User: The target is an ACT domain-containing protein from Armatimonadota.

Target sequence: MTEITLPRRVVLLETDERAGLVAELTVVCAAEGISLEITTGSGHVLLTFAADDRTVERLRPGLESVPGVGRVRFYQVLPRRAPSVTPPF

Starting nanobody, numbered sequentially: QVQLQESGGGLVQAGGSLRLSCAASGRTFGILSMAWFRQTPGKEREFVAAISQSGDLILYADSVKGRLTISRGNAKNTVSLQMNVLKPDDTAVYYCAASRLVGNRVDPYWGQGTQVTVSS

Here is the predicted structure of the unmutated complex.
């Protein structure tokens, strides 16, 4: 296996609870063409996805500018270990 | 499970215009947004524009602001890209995309692409 695994990212957004907020957040994420998981709670939204640093830096200002979004915190979950390639002899 | 069909590509001279269209069919429940991307040989796919299902939120890449306009089409789950003042640098395969929410997961779906060629 020689695939490179992108780092897992977690974004915690403090939000108001207005209708349409989740859909607007997904428009911002759609600009990166990524798959993501969305979990909502009282006053917050949690996003998880795989992405490199360039993608995160493009997402940051977009997410922060959505009306009703307050503090945004970004976290990186380090991959446990990428599969190694066994050397040929 | 979601099929996207682009149309409207072709050959046009620099300074000209084209209008691309895309319609989503199949399991279209849960589509939250539609978008256009483009790709030139040897480069990664580049975001062009996105629009929410309601039409209330629109995003453009900086490289296309003022020249390209995304809009919802007349039919549900249809999007258009009006392309004006075209430049040779706009030559690419243009892909329609849709973001669909099922449960707590949002996944992108892609069309097959339509070629836009801008000659000098």
């Amino acid at each position: 296996m020689t695939e490179i695994t992108l780092p897992r990212r977690v974004v915690l957004l403090e939000t108001d609870e207005r209708a349409g907020l989740v859909a607007e957040l997904t428009v911002v994420c759609a600009a990166e063409g990524i798959s993501l998981e969305i979990t909502t709670g009282s006053g917050h939204v949690l996003l998880t996805f795989a992405a490199d640093d360039r993608t995160v830096e493009r997402l940051r200002p977009g997410l922060e500018s959505v009306p009703g979004v307050g503090r945004v915190r970004f976290y990186q979950v380090l991959p446990r270990r990428a599969p190694s390639v066994t050397p040929p002899f | 499970q979601v099929q996207l069909q682009e149309s409207g590509g072709g050959l046009v001279q620099a300074g000209g215009s084209l209008r691309l269209s895309c319609a989503a069919s199949g399991r279209t429940f849960g589509i939250l947004s539609m978008a256009w991307f483009r790709q030139t040989p040897g480069k990664e796919r580049e975001f062009v524009a996105a629009i929410s299902q309601s039409g209330d939120l629109i995003l453009y890449a900086d490289s296309v602001k003022g020249r390209l306009t995304i809009s919802r089409g007349n039919a549900k789950n249809t999007v258009s890209l009006q392309m004006n003042v075209l430049k040779p640098d706009d030559t690419a395969v243009y892909y329609c995309a849709a973001s669909r929410l099922v449960g707590n997961r949002v996944d992108p779906y892609w069309g097959q692409g339509t070629q836009v060629t801008v000659s000098s």

Model: All structures and binding effects here are computed predictions, not measurements.

User: Nanobody Ser33 rests on target Val27, while Val106 contacts target Leu36 and Ile38. Would serine 33 to proline with valine 106 to leucine be a gain or a loss?

Model: A large predicted loss, with no reliable pose. Proline may distort CDR1, but either substitution could be responsible.

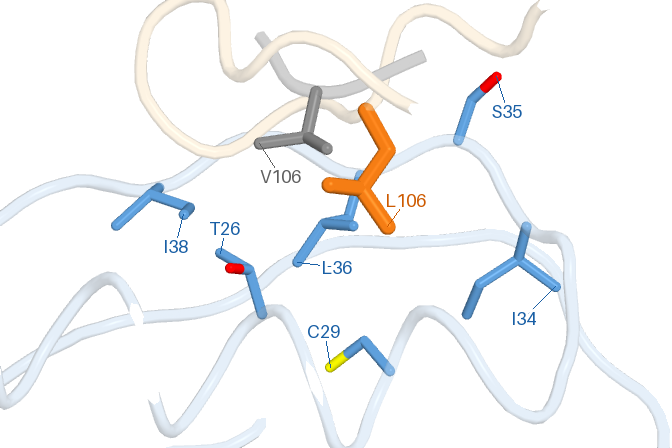
Valine 106 to leucine, overlaid on the earlier pose near target Leu36 and Ile38 (old side chain gray, new orange, target blue). In every panel, a dashed line is a polar contact in that particular model; some don't hold up in repeat predictions, and the text doesn't count them.

User: Asn104 makes a backbone hydrogen bond with target Ile38. Should serine 33 to arginine with asparagine 104 to arginine keep, gain or lose binding?

Model: It is expected to lose heavily, again without a dependable pose. Long, charged side chains may not fit here.

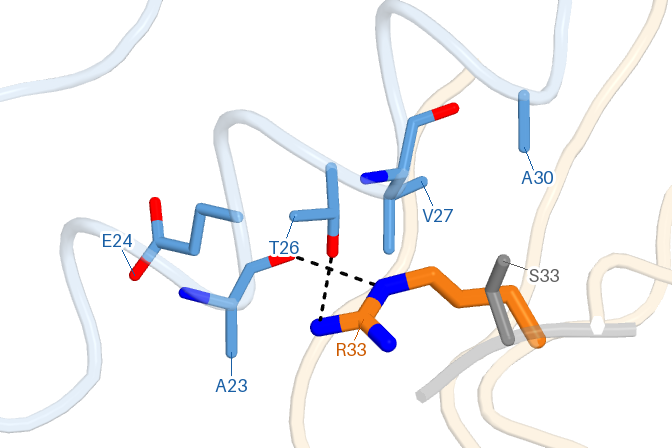
Serine 33 to arginine, near target Thr26 and Val27.

User: Ser52 grazes target Val27. Where does serine 52 to phenylalanine stand?

Model: Far behind in the predictions, with no convincing placement. The ring probably lacks room against the target helix.

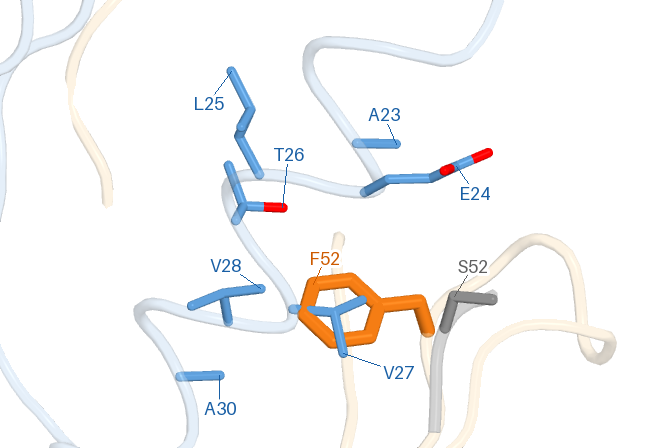
Serine 52 to phenylalanine, overlaid on the earlier pose near target Ala23 and Val27.

User: Ala50 also brushes target Val27. What is the net effect of alanine 50 to valine?

Model: A large predicted gain, making this the working design. Val50 packs against target Val27, plausibly filling a hydrophobic gap. Ser33 loses that contact, while Arg105 gains a salt bridge to target Glu37.

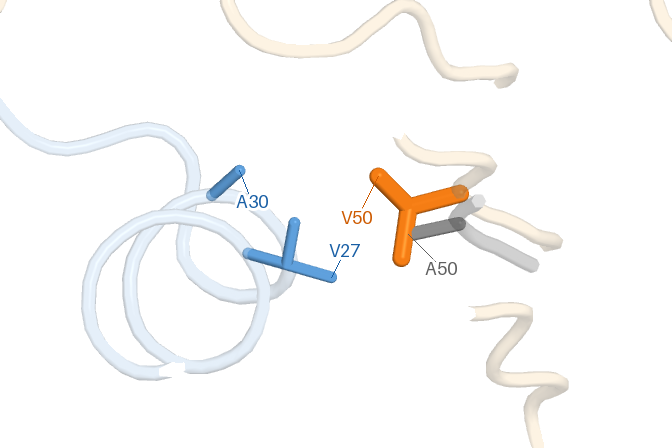
Alanine 50 to valine, near target Val27 and Ala30.

User: Leu57 lies against target Glu24 and Val27. Does leucine 57 to tyrosine bind more tightly than the working design?

Model: No, less tightly, by prediction. Tyrosine touches the same residues, so the contacts offer no explanation.

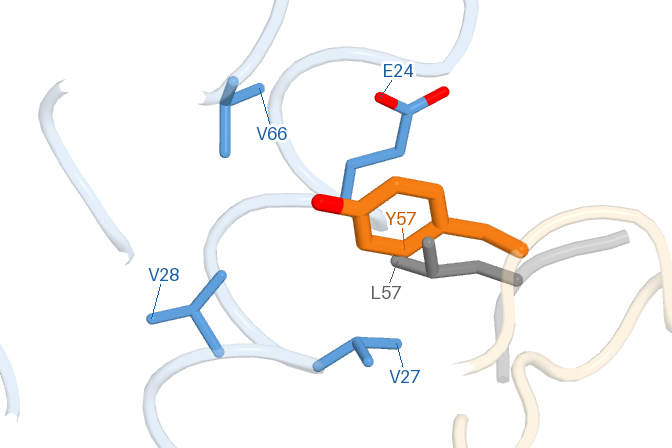
Leucine 57 to tyrosine, near target Glu24 and Val27.

User: Ile58 has no consistent target contact. Is leucine 57 to tyrosine with isoleucine 58 to threonine a gain or a loss?

Model: A large predicted loss. Tyr57 keeps the same partners and Thr58 finds none. Since tyrosine alone costs less, threonine may weaken support for CDR2.

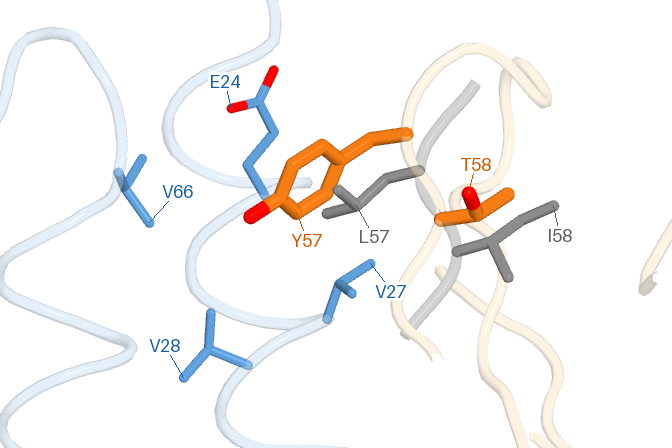
Leucine 57 to tyrosine and isoleucine 58 to threonine, with target Glu24 and Val27.

User: Asp56 also lacks a lasting contact. Should aspartate 56 to serine with leucine 57 to tyrosine keep, gain or lose binding?

Model: It is predicted to gain, and becomes the working design. Tyr57 still meets target Glu24 and Val27, and Ser56 has no regular partner. Tyrosine alone loses, so serine makes the difference, perhaps by removing negative charge near target Glu24.

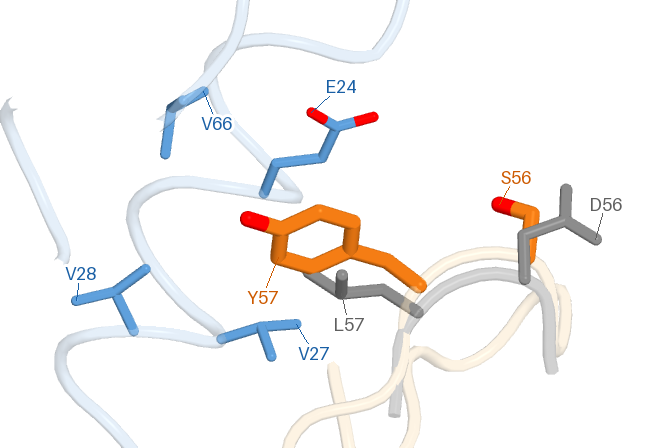
Aspartate 56 to serine and leucine 57 to tyrosine, with target Glu24 and Val27.

User: Ser99 skims target Ala30, and Arg105 pairs with target Glu37. Where does serine 99 to methionine with arginine 105 to isoleucine stand?

Model: Far behind the working design, as modelled. Met99 packs on target Ala30, while Ile105 and Asn104 meet target Glu37. Losing the salt bridge may contribute.

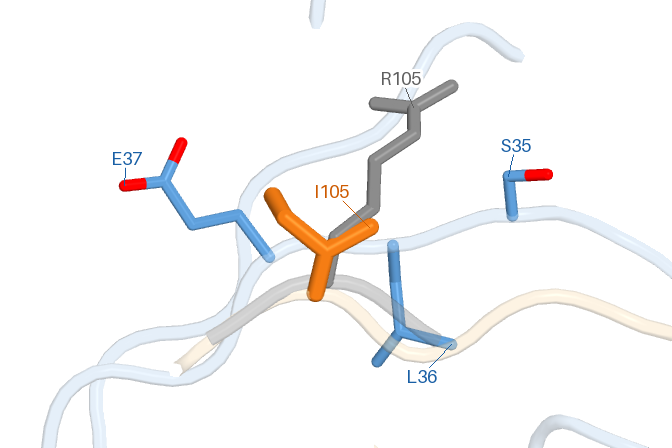
Arginine 105 to isoleucine, near target Glu37.

User: Val106 holds target Leu36 and Ile38, and Pro108 covers target Gly33 through Ser35. What is the net effect of valine 106 to tryptophan with proline 108 to tryptophan?

Model: A large computed loss. Both rings reach target Ala30, but the pose shifts, and Leu32, Phe37 and Leu59 lose helix contacts. The combined bulk probably displaces the nanobody.

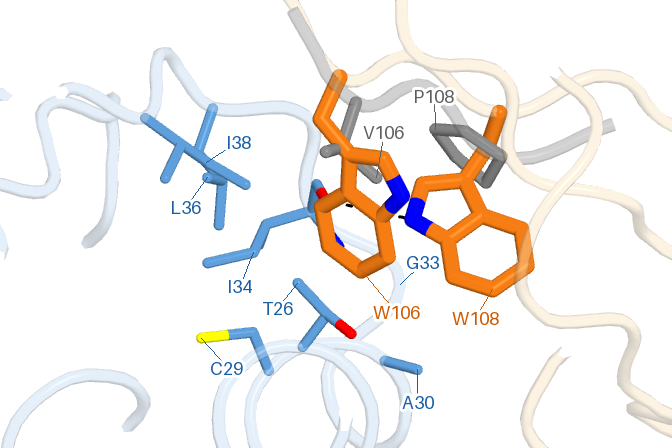
Valine 106 to tryptophan and proline 108 to tryptophan, near target Ala30, Ile34 and Leu36.

User: Val50 packs on target Val27, and Ser99 hardly reaches target Ala30. Does valine 50 to alanine with serine 99 to methionine bind more tightly?

Model: Yes, by prediction, and both substitutions carry forward. Met99 packs on target Cys29 and Ala30, and Ser33 hydrogen-bonds to target Thr26, although Ala50 and Leu59 make only light contact and Arg105 loses its salt bridge. Methionine may fill space that alanine frees, but neither is isolated here.

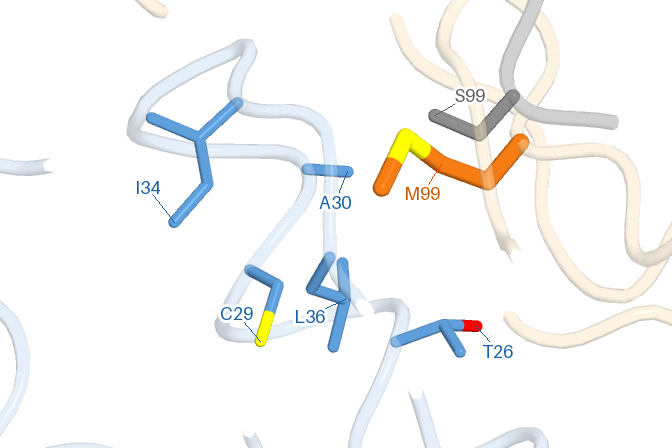
Serine 99 to methionine, near target Cys29 and Ala30.

User: Val106 now touches target Thr26, Leu36 and Ile38. Would valine 106 to isoleucine be a gain or a loss?

Model: Neither is predicted, so valine stays. Isoleucine keeps those contacts and the backbone bond to target Leu36, suggesting that a similar branched side chain serves equally well.

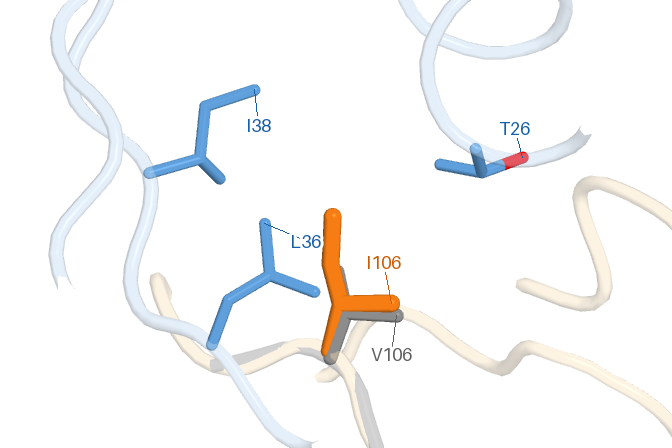
Valine 106 to isoleucine, near target Thr26, Leu36 and Ile38.

User: Tyr57 now spans target Glu24, Val27, Val66 and Pro67, while Arg105 brushes target Ser35 through Glu37. Should tyrosine 57 to valine with arginine 105 to leucine keep, gain or lose binding?

Model: It is expected to lose substantially. Val57 misses target Val66 and Pro67, and Leu105 lies against charged target Glu37. Shorter reach and lost positive charge may both matter.

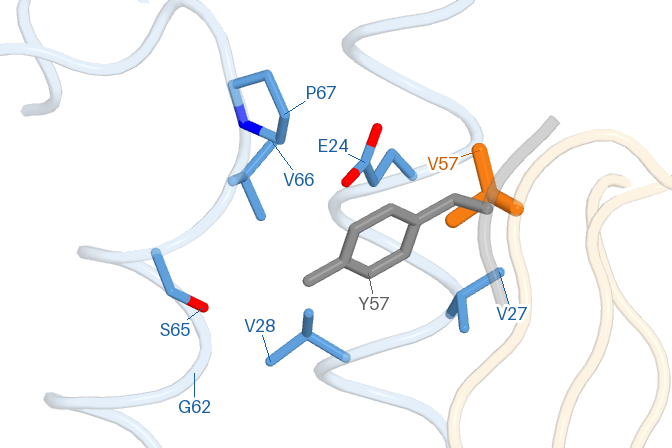
Tyrosine 57 to valine, with target Glu24, Val27, Val66 and Pro67.

User: Leu32 sits on target Ala23 and Thr26, and Ile51 grazes target Val27. Where does leucine 32 to tryptophan with isoleucine 51 to leucine stand?

Model: Behind, in the predictions. Trp32 adds target Val22 and Leu51 changes little, but Ser52 leaves target Ala23 and Ser56 loses a hydrogen bond to target Glu24. CDR2 may sit less snugly.

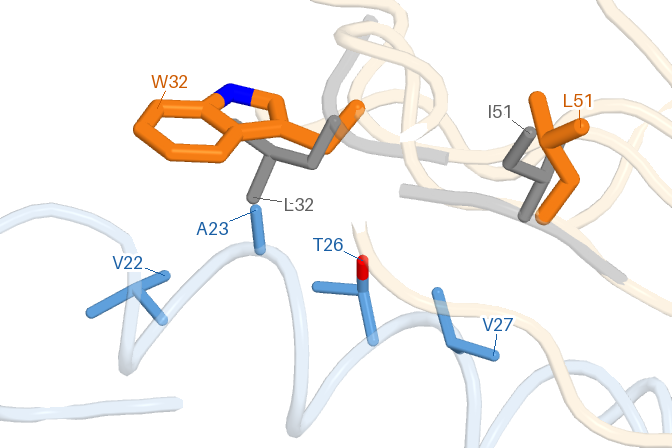
Leucine 32 to tryptophan and isoleucine 51 to leucine, with target Val22, Ala23 and Val27.

User: At that same helix contact, what is the net effect of leucine 32 to phenylalanine?

Model: A large predicted loss. Phe32 has no stable contact, and Ser33 lets go of target Thr26 and Val27. The rigid ring may seat poorly, though size alone cannot explain it, since tryptophan stays in contact.

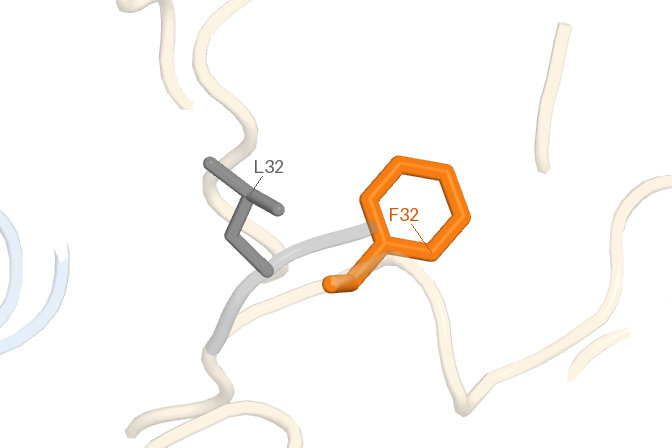
Leucine 32 to phenylalanine, with the old binder overlaid on the new pose and no target residue near enough to draw.

User: Leu59 lightly touches target Val27, Val28 and Ala31, and Asp107 hydrogen-bonds to target Ser35. Does leucine 59 to threonine with aspartate 107 to leucine bind more tightly?

Model: No, weaker binding is expected. Thr59 packs on target Val27, but Leu107's side chain cannot hydrogen-bond, which may account for part of the loss.

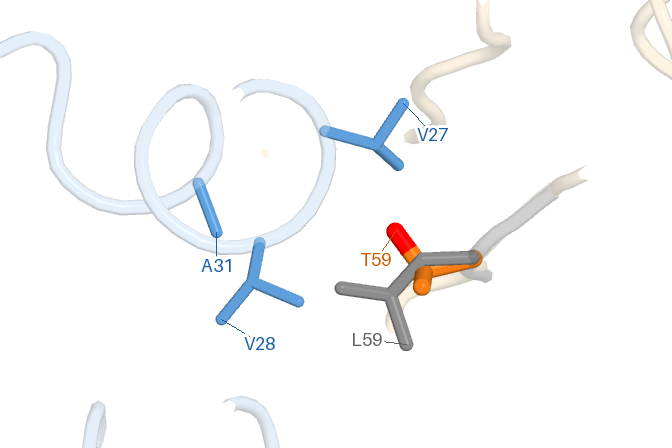
Leucine 59 to threonine, near target Val27, Val28 and Ala31.

User: Returning to Leu32 on target Ala23 and Thr26, is leucine 32 to methionine a gain or a loss?

Model: Neither, as modelled, so leucine stays. Methionine keeps both contacts, probably because its flexible chain adapts to the helix.

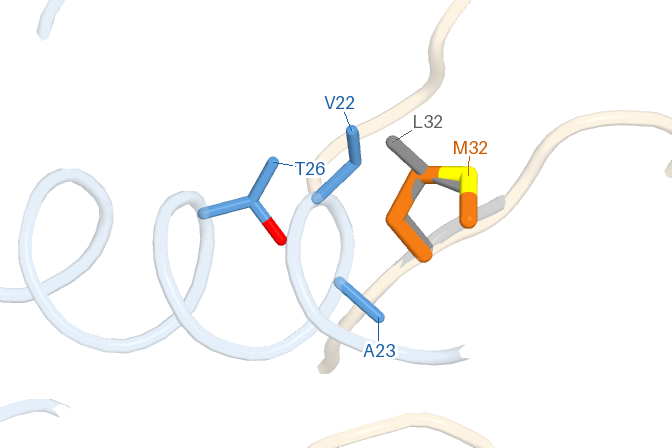
Leucine 32 to methionine, near target Ala23 and Thr26.

User: Ser33 hydrogen-bonds to target Thr26, and Asp107 to target Ser35. Should serine 33 to glycine with aspartate 107 to serine keep, gain or lose binding?

Model: A large loss is predicted. Gly33 only skims target Val27, and Ser107 scarcely reaches target Ser35. The missing hydrogen bonds likely outweigh Arg105's restored salt bridge.

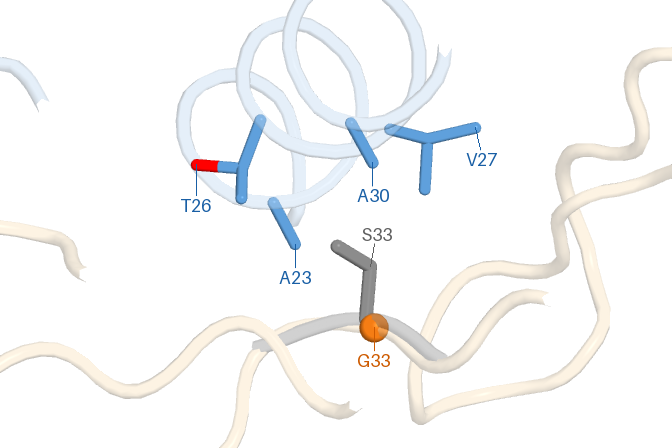
Serine 33 to glycine, near target Thr26 and Val27.

User: Arg105 makes only glancing contact with target Ser35 through Glu37. Where does arginine 105 to glutamate stand?

Model: Far behind, by prediction. Glu105 lies against target Glu37, where like charges probably repel, and Met99 loses target Cys29.

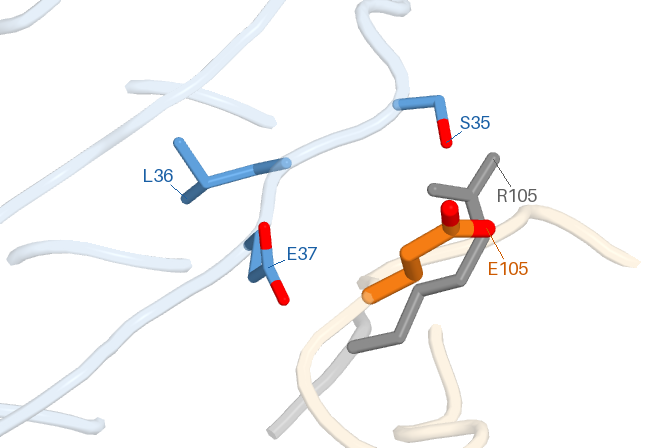
Arginine 105 to glutamate, near target Glu37.

User: Leu32 and Ser33 both engage target Thr26. What is the net effect of leucine 32 to phenylalanine with serine 33 to valine?

Model: A large predicted loss. Phe32 again disengages, and Val33 packs on target Thr26 and Val27 without serine's hydrogen bonds. Phenylalanine alone also loses heavily, so valine's share is unclear.

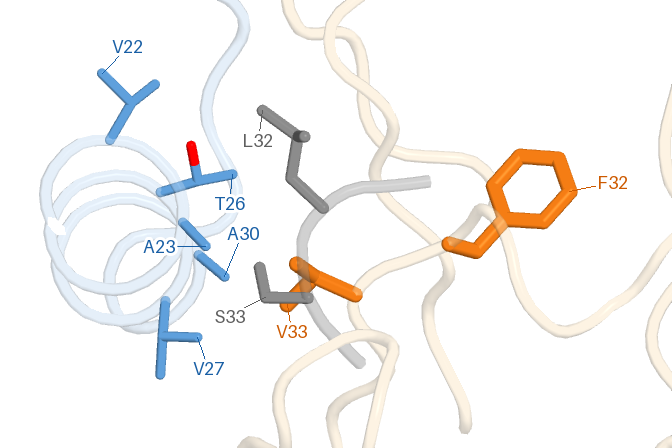
Leucine 32 to phenylalanine and serine 33 to valine, near target Ala23, Thr26 and Val27.

User: Which design is best overall?

Model: The one carrying aspartate 56 to serine, leucine 57 to tyrosine and serine 99 to methionine. It is predicted to bind far better than the start, with a confidently modelled interface.

Final sequence: QVQLQESGGGLVQAGGSLRLSCAASGRTFGILSMAWFRQTPGKEREFVAAISQSGSYILYADSVKGRLTISRGNAKNTVSLQMNVLKPDDTAVYYCAAMRLVGNRVDPYWGQGTQVTVSS

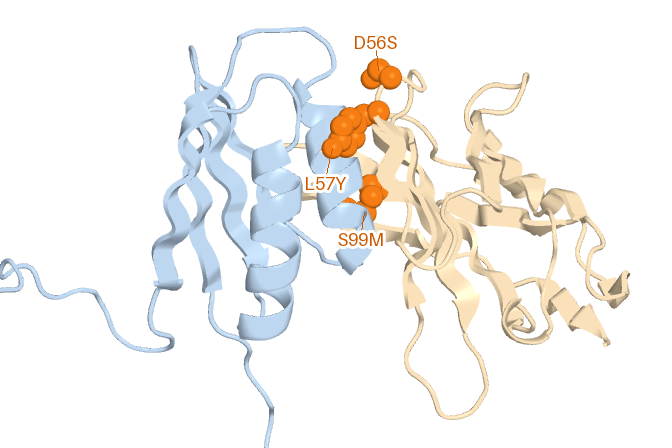
The final complex, target pale blue and binder pale orange, with side chains that differ from the start as orange spheres.

User: What does this target want from a binder?

Model: The predictions favor close packing along the target helix from Ala23 to Ala31. On the nanobody, that means leucine or methionine at 32, small hydrogen-bonding serines at 33 and 52, and framework Phe37 and Phe47 on target Ala31. Tyr57 is favored alongside Ser56, and Met99 alongside Ala50; with serine at 99, valine does better at 50.

At the target's strand, the predictions favor backbone hydrogen bonds from positions 104 and 106, valine or isoleucine at 106, Arg105 near target Glu37, and Asp107 and Pro108 against target Ser35. They disfavor phenylalanine at 32 or 52, paired tryptophans at 106 and 108, and negative charge at 105 or, beside Tyr57, at 56.